# Editing an antibody Fv against an HTH arsR-type protein

The target was a bacterial HTH arsR-type domain-containing protein.

Target sequence: MFNELDPILNSPVRLAVMSILLTVKHAQFNDLLKETQTTQGNLSHQLKKLQEAGYVQIQKTFKNNYPLTIIHISETGKKAFEVYVENIKTYLHLNENNT

Starting Fv, with heavy (HC) and light (LC) chains each numbered sequentially: VH: EVQLVQSGAEVKKPGSSVKVSCKASGGTFSNLDFSWVRQAPGQGLEWMGGILTKTDSTNYAQKFQGRVTITADESTSTAYMELSSLRSEDTAVYYCARINDIGFGFLSWGQGTLVTVSS VL: NFMLTQPHSVSESPGKTVTISCTRSSGDIKLYFVYWYQQRPGSAPTTVIYRGDERMSGVPDRFSGSIDSSSNSASLTISGLKTEDEADYYCQSYDGSSTDLVFGGGTKLTVL

The predicted pose of the binder on its target:
């Protein structure tokens, strides 16, 4: 049975961002730029889509007097990513745990 | 659209202080972040500092550390910049500007406030 | 700390195309947003380009911004130049490893 893939997460850049954020506590905008290898404008647009879906929070800060934009994954985003991963397993035949 | 209206021109003596106001309309004030930028006559734009209103977090340019204080008052929807120990080289037009939501660029600008420091 | 270097002035005839450069002295320019501001004589600045290449609402499409990683520079390009484009133009950026938001020195555009 092929369950629907979350259209917010079914995008290469948005999926990569969420995958990175699950690995780290939080990430700076410029680190996500390096890791996703997309443009400033595209990454900004994709982060706004993730924020509008409630999957990330975007925080500006003057941490130690430095201007930083920090992206955090939300609990809703974590759960959505877990559902996405479970659903994509049926497309890839990865639900077979017999080793 | 967010609009920024600044207080009027001021003439100050050396050694005094000036406090410029920047009233915001057309948005939720706690979601607005502000920078202050000055421009001496015939010169370029110079960043002085900014405030992130939600956390009341400030950052000041190294040149102005110890002389500048930036505040925000949600009850009046107004940001303030105070510059102390004024010198003649502080004669400039002072602008407030709204910082954008992801980066640290400026989206809207106030009309500017001329501060003249006469010896 | 980094600097943004702009040409002091540029000039060009109406209808032609002009490009104003903004070169970053250190750090990779593509990793931090670049903004462009227009300031007409006697007026407050207005924002024309934000986030490197995105025009502000109401800015004519003959204004465009670009980033060139190989020269570590941003460019503002104005095609179909009009006399009303005569102004000072400033680039601005930031760096998560320095305290200051940084303006370029400004470029005076003259339309002859």
């Amino acid at each position: 049975m092929f369950n629907e893939l979350d259209p917010i997460l079914n995008s290469p850049v948005r999926l990569a961002v969420m995958s990175i954020l699950l690995t780290v506590k939080h990430a700076q905008f410029n680190d996500l730029l390096k890791e996703t290898q997309t443009t400033q404008g595209n990454l900004s647009h994709q982060l706004k889509k993730l924020q509008e879906a409630g999957y990330v929070q975007i925080q500006k800060t003057f941490k130690n007097n430095y201007p930083l934009t920090i992206i955090h994954i939300s609990e809703t985003g974590k759960k959505a990513f877990e559902v996405y991963v479970e659903n994509i397993k049926t497309y890839l035949h990865l639900n077979e745990n017999n080793t | 659209e967010v609009q920024l209206v600044q207080s009027g021109a001021e003439v100050k003596k050396p050694g005094s202080s000036v406090k410029v106001s920047c009233k915001a309309s057309g948005g939720t004030f706690s979601n607005l972040d502000f920078s202050w930028v000055r421009q001496a006559p015939g010169q370029g734009l110079e960043w002085m500092g900014g405030i992130l209103t939600k956390t009341d977090s400030t950052n000041y340019a190294q040149k102005f550390q110890g002389r500048v204080t930036i505040t925000a008052d949600e009850s009046t929807s107004t940001a303030y910049m105070e510059l102390s120990s004024l010198r003649s080289e502080d004669t400039a037009v002072y602008y407030c500007a709204r910082i954008n939501d992801i980066g640290f660029g400026f989206l809207s600008w106030g009309q500017g406030t001329l501060v003249t420091v006469s010896s | 700390n980094f600097m943004l270097t702009q040409p002091h002035s540029v000039s060009e005839s109406p209808g032609k195309t002009v490009t104003i450069s903004c070169t970053r002295s250190s750090g990779d320019i593509k990793l931090y947003f670049v903004y462009w501001y227009q300031q007409r004589p006697g007026s407050a600045p207005t924002t024309v380009i934000y986030r490197g290449d995105e025009r502000m609402s109401g800015v004519p499409d003959r204004f465009s911004g670009s980033i060139d990683s190989s020269s570590n520079s941003a460019s503002l390009t104005i095609s179909g130049l009009k006399t009303e484009d005569e102004a000072d133009y400033y680039c601005q950026s930031y760096d998560g490893s320095s305290t200051d938001l940084v303006f370029g020195g400004g470029t005076k555009l003259t339309v002859l």

All structures and changes in binding described here were predicted, not measured.

## CDR-L3 and CDR-H2 beside target F62 to P67

Mutant 1 was LC L101Y, at a leucine that rested against target P67. Our calculations indicated that it was neutral toward complex formation, so the starting Fv remained the parent sequence. Tyrosine kept the proline contact, apparently doing the same job, while a hydrogen bond to target N65 passed from HC N59 to the HC Y60 backbone.

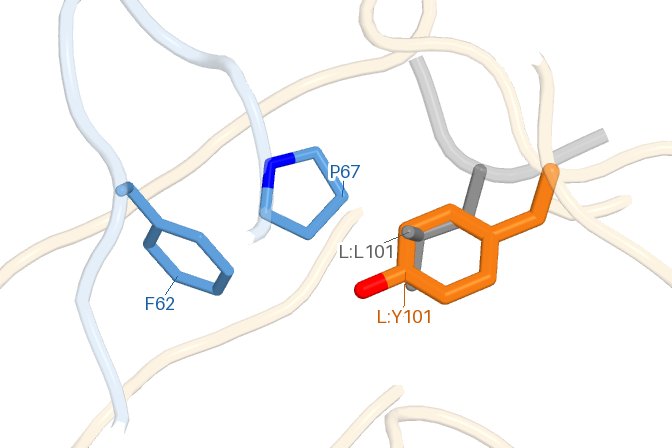
LC L101Y beside target F62 and P67, with the old side chain gray, the new one orange and target residues blue. Only one of the repeated predictions is pictured each time, with dashes for its possible hydrogen bonds; the text goes by what most predictions agree on, which may be fewer bonds.

Mutant 2 combined HC G50F and LC S98F. The glycine had grazed target F62, and the serine target N65, Y66 and P67. When the pair was modeled, the complex was strongly destabilized, and both edits were dropped. No reliable pose emerged, so crowding by the added rings is only a guess.

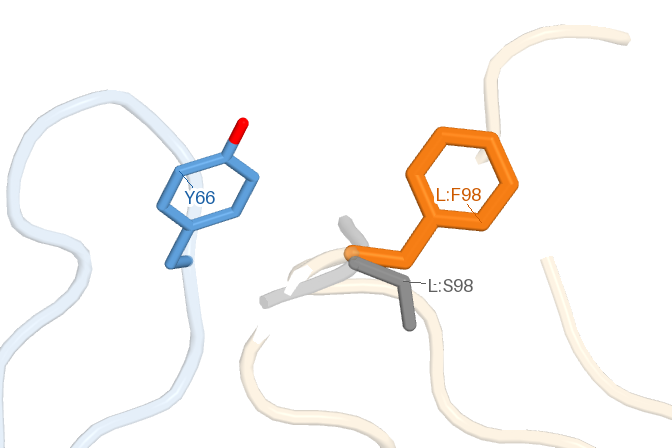
LC S98F near target Y66, with the mutant laid onto the pose of the parent sequence.

Mutant 3, HC T58M, replaced a threonine that only brushed target F62 and N65. The predicted interaction was undisturbed, and the edit was not kept. Methionine made no closer contact despite its length.

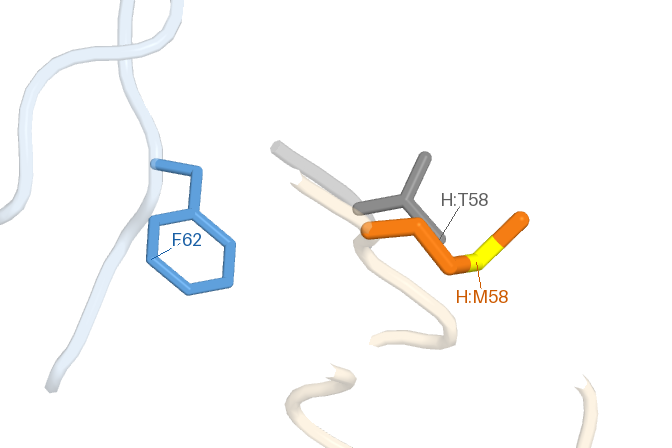
HC T58M beside target F62.

Mutant 4 changed the same peripheral threonine with HC T58Q. The calculations showed little effect on complex formation, so threonine stayed. Glutamine also just skimmed target F62 and N65, although the LC V34 backbone gained a hydrogen bond to target Q40. HC position 58 probably contributed little through its side chain.

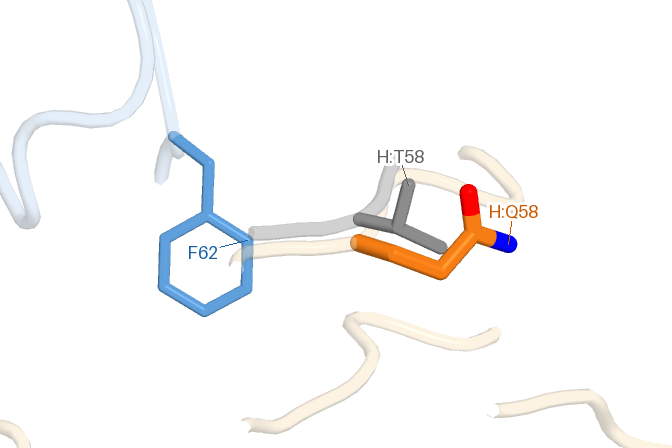
HC T58Q beside target F62.

## The light-chain loops and the base of CDR-H2

Mutant 5 paired LC E54M with LC G96N. The CDR-L2 glutamate had no lasting target contact, and the CDR-L3 glycine lay at the fringe of target Y66, P67 and L68. In the model the complex was stabilized, and this became the parent sequence.

LC M54 now lay against target G41. LC N96 hydrogen-bonded to target N30 and the target P67 backbone and leaned on target L68, while the HC D101 backbone gained a bond to target K60. Engaging previously unused surface plausibly helped, but neither edit was tested alone.

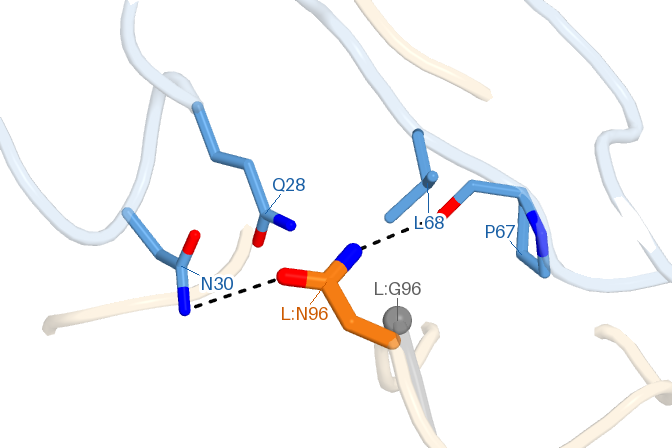
LC G96N among target Q28, N30, P67 and L68.

Mutant 6 carried LC S98Y and LC L101E, changing the serine that skirted target N65 to P67 and the leucine on target P67. The edits left the computed interaction about the same and were set aside. Tyrosine only grazed target Y66 and P67, and glutamate lost the proline contact, suggesting that this packing was dispensable.

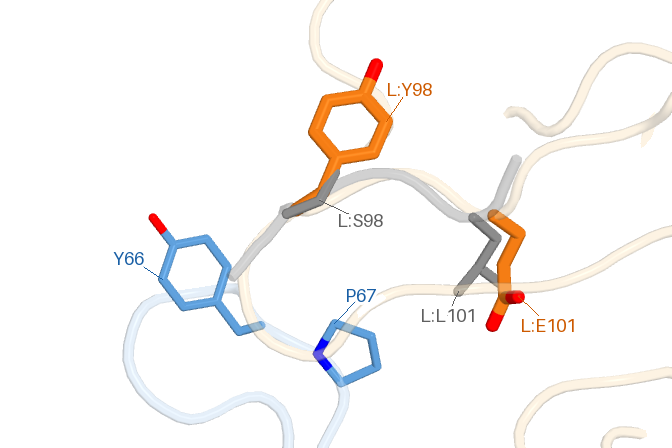
LC S98Y and LC L101E near target Y66 and P67.

Mutant 7 joined HC G50V, at the glycine near target F62, with LC L31Q, at a leucine touching target L33 and K34. Our calculations indicated that the pair disfavored complex formation, and it was discarded.

HC V50 and HC S57 both met target F62, but LC Q31 retained only target K34, and LC L101 came off target P67. Lost hydrophobic contact could explain the result. So could a need for glycine at HC position 50, since both mutants that enlarged it fared worse, though neither isolated it.

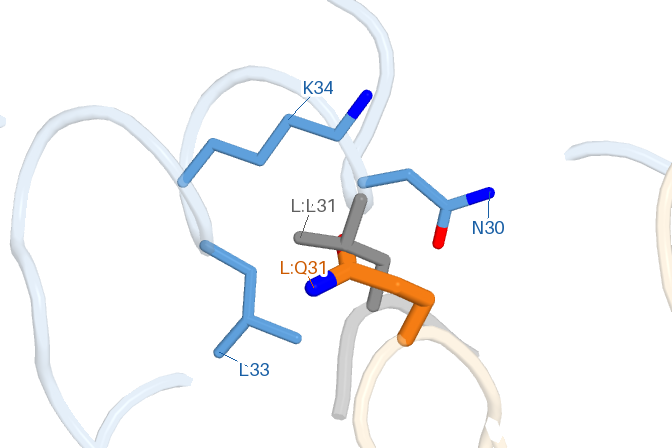
LC L31Q beside target N30, L33 and K34.

## CDR-H3 at target K60

Mutant 8 was HC N100D, at an asparagine whose backbone hydrogen-bonded to target K60. When it was modeled, the complex was greatly stabilized, and the edit entered the parent sequence.

Aspartate kept that bond. Another backbone bond to target K60 shifted from HC D101 to HC G103, and HC D33 lost its packing against that lysine. LC N96 traded its bond to the target P67 backbone for one to target Q28. These exchanges do not explain so large a gain. Extra negative charge near the lysine is a plausible cause, even without a new salt bridge.

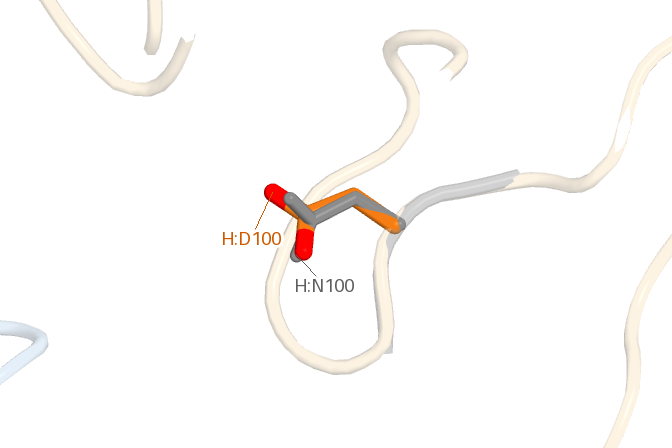
Close-up of HC N100D.

## Around target F62 and N30

Mutant 9 combined HC S57L and HC T58Q, both at the margin of target F62, with the threonine also near target N65. The predicted interaction was essentially unchanged, and neither edit was retained. Both side chains stayed marginal, with leucine also brushing target T61, so they probably buried little surface. LC N96 switched back from target Q28 to the target P67 backbone.

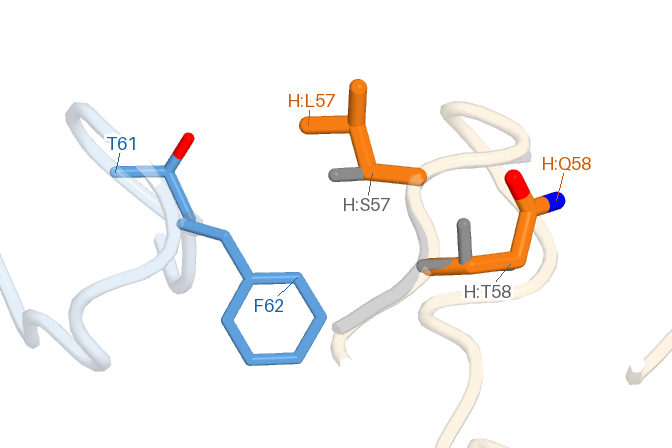
HC S57L and HC T58Q near target T61 and F62.

Mutant 10 carried LC Y32N and LC N96H. The tyrosine had lain against target N30 and bonded through its backbone to target Q40. The asparagine had hydrogen-bonded to target Q28 and N30 and touched target L68. The pair was calculated to be neutral toward complex formation and was not adopted.

LC N32 lost the packing but kept the backbone bond, and LC H96 still engaged target N30 and L68, which may have sufficed. Meanwhile, HC I102 exchanged contact with target L47 for target K48.

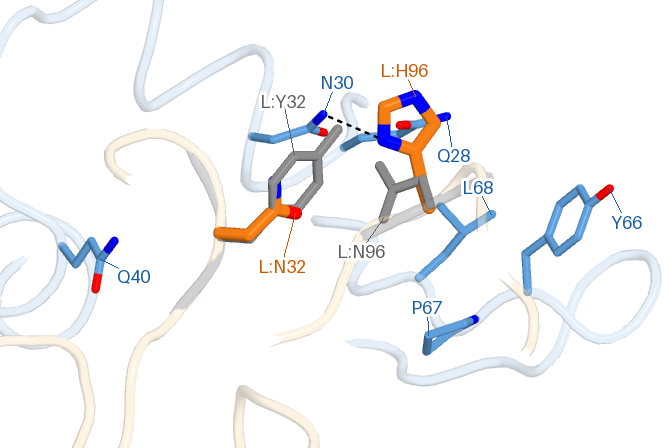
LC Y32N and LC N96H with target Q28, N30, Q40, Y66, P67 and L68.

Mutant 11, HC N59H, replaced an asparagine that sat against target F62 and N65 and hydrogen-bonded to the latter's backbone. The modeled complex was unaffected, and asparagine stayed. Histidine reproduced those contacts, presumably because its ring nitrogens can bond much as an amide does.

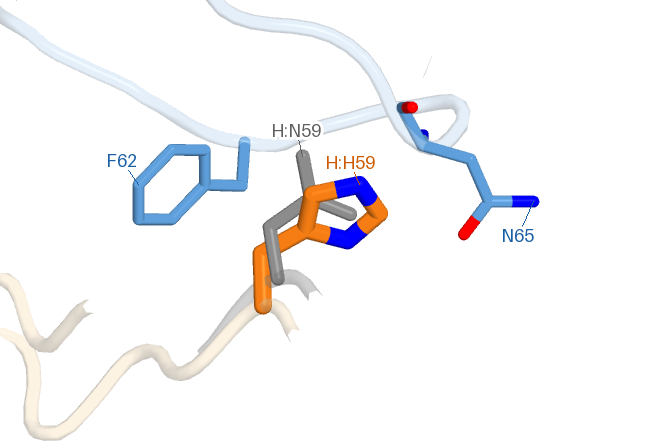
HC N59H beside target F62 and N65.

## CDR-H3 and the light chain across the target's strands and helices

Mutant 12 paired HC I99E with LC F33L. The isoleucine had scarcely reached target K60, while the phenylalanine lay against target F29, Q40 and S44. With these edits the predicted interaction was reinforced, and both joined the parent sequence.

HC E99 formed a salt bridge with target K60, and LC L33 kept target F29 and Q40 but lost S44. Elsewhere, HC S57 settled against target F62, framework residue LC I67 met target Q40, and LC N96 bonded to the target P67 backbone instead of Q28. The salt bridge is an attractive explanation, consistent with HC N100D, but the smaller leucine may also have helped.

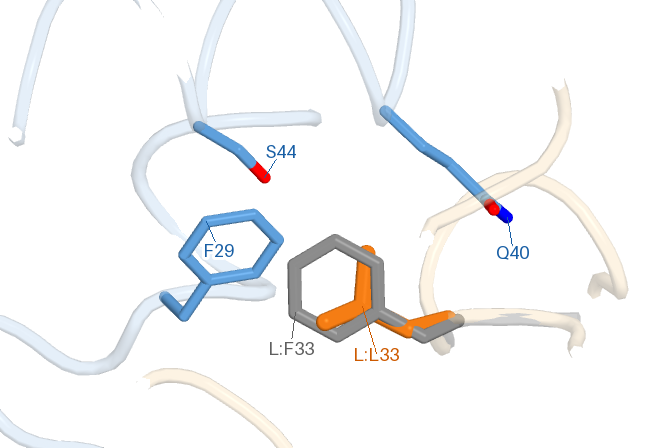
LC F33L among target F29, Q40 and S44.

Mutant 13 was LC S97A with LC S98W. Both serines had grazed target Y66, and the second also target N65 and P67. Our calculations indicated no real change in complex formation, so both serines remained. Alanine and tryptophan made only glancing contacts, suggesting that even a large ring found little to cover here.

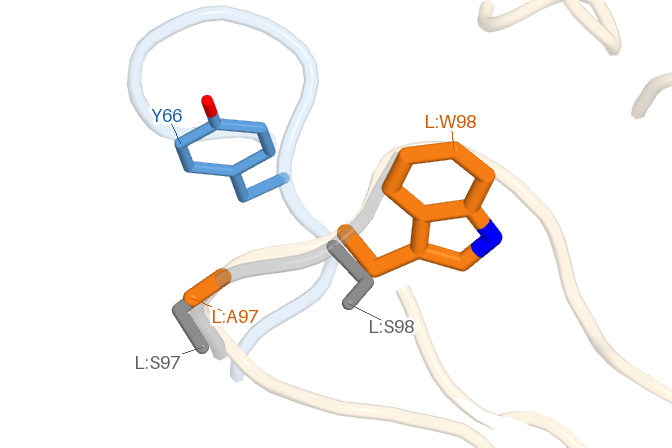
LC S97A and LC S98W near target Y66.

Mutant 14, LC N96S, removed the amide that bonded to target N30 and the target P67 backbone, at a residue also touching target L68. When it was modeled, the complex was about as stable, and the parent sequence stood. Serine kept only the target L68 contact, so those hydrogen bonds apparently added little, perhaps because they merely replaced bonds to water.

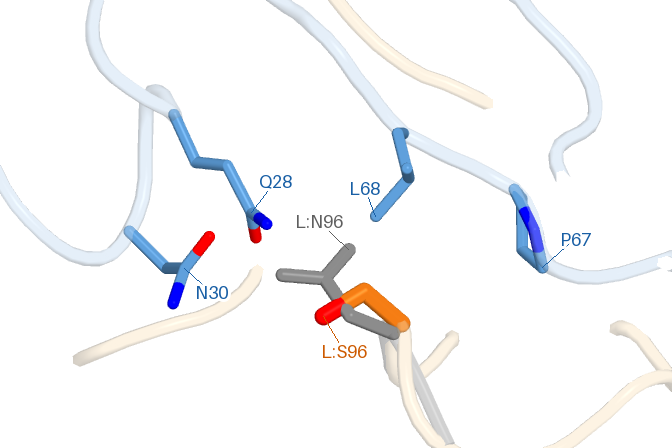
LC N96S among target Q28, N30, P67 and L68.

Mutant 15 combined LC M54S, at the methionine on target G41, with LC D95A, at an aspartate just within reach of target P67. The computed interaction was undisturbed, and neither edit was carried forward. Serine and alanine only brushed those respective residues. The methionine's packing thus also looked dispensable, leaving the source of mutant 5's gain unresolved.

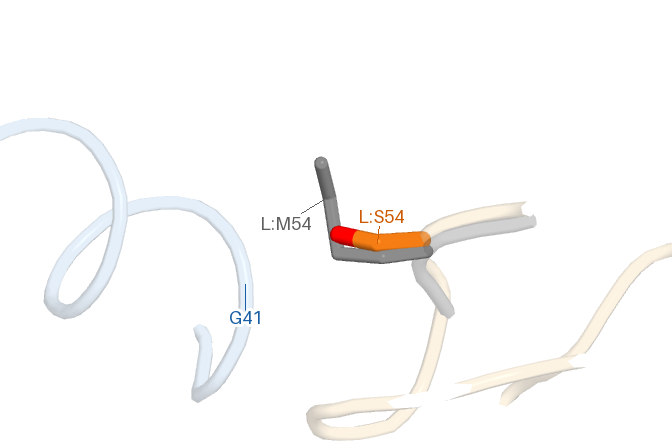
LC M54S beside target G41.

Mutant 16, HC I102V, shortened an isoleucine nestled among target F29, S44, L47 and I58, with its backbone bonded to target T69. The calculations found it neutral toward complex formation, and isoleucine stayed. Valine kept the backbone bond and rested on target F29 and K48, so a smaller branched hydrophobe seemed adequate.

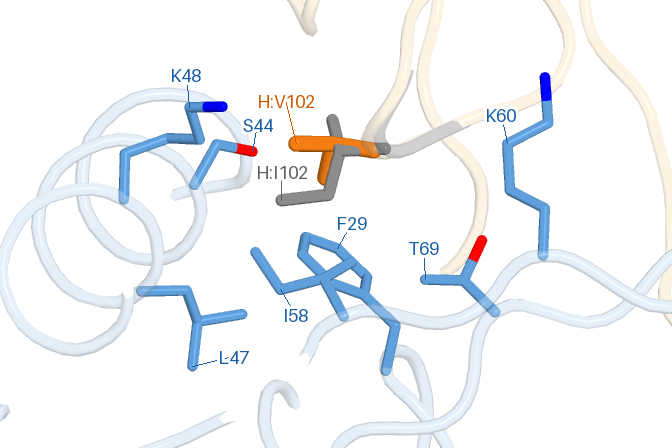
HC I102V with target F29, S44, L47, K48, I58, K60 and T69.

## What this target wants from a binder

The best design was mutant 12, predicted to bind far better than the start. It carried HC I99E, HC N100D, LC F33L, LC E54M and LC G96N.

Its sequence: VH: EVQLVQSGAEVKKPGSSVKVSCKASGGTFSNLDFSWVRQAPGQGLEWMGGILTKTDSTNYAQKFQGRVTITADESTSTAYMELSSLRSEDTAVYYCAREDDIGFGFLSWGQGTLVTVSS VL: NFMLTQPHSVSESPGKTVTISCTRSSGDIKLYLVYWYQQRPGSAPTTVIYRGDMRMSGVPDRFSGSIDSSSNSASLTISGLKTEDEADYYCQSYDNSSTDLVFGGGTKLTVL

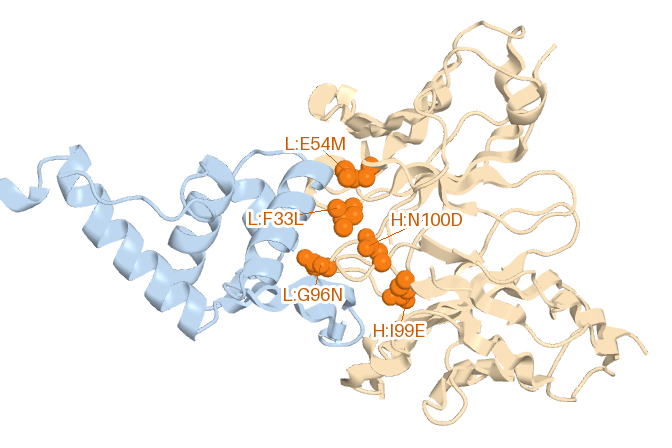
The whole complex, with the target pale blue, the Fv pale orange and side chains that differ from the start as orange spheres.

Above all, the predictions favored acidic residues around target K60. HC D33 and E99 formed salt bridges to it, and HC N100D gave the only gain traced to a single edit. Nearby, HC D101 paired with target K48.

The favored models also used hydrophobic side chains: HC L52 and F104 around target K60 and F62, and LC L33 and a branched residue at HC position 102 against target F29. The CDR-L1 backbone held target Q40, while asparagine or histidine at HC position 59 bonded to the target N65 backbone. LC position 96 accepted asparagine, histidine or serine, each touching target L68.

The predictions gave no reason to add bulk at HC positions 57 and 58 or LC positions 98 and 101. They argued against enlarging HC G50 and possibly against making LC L31 polar, although both cautions rest on paired edits.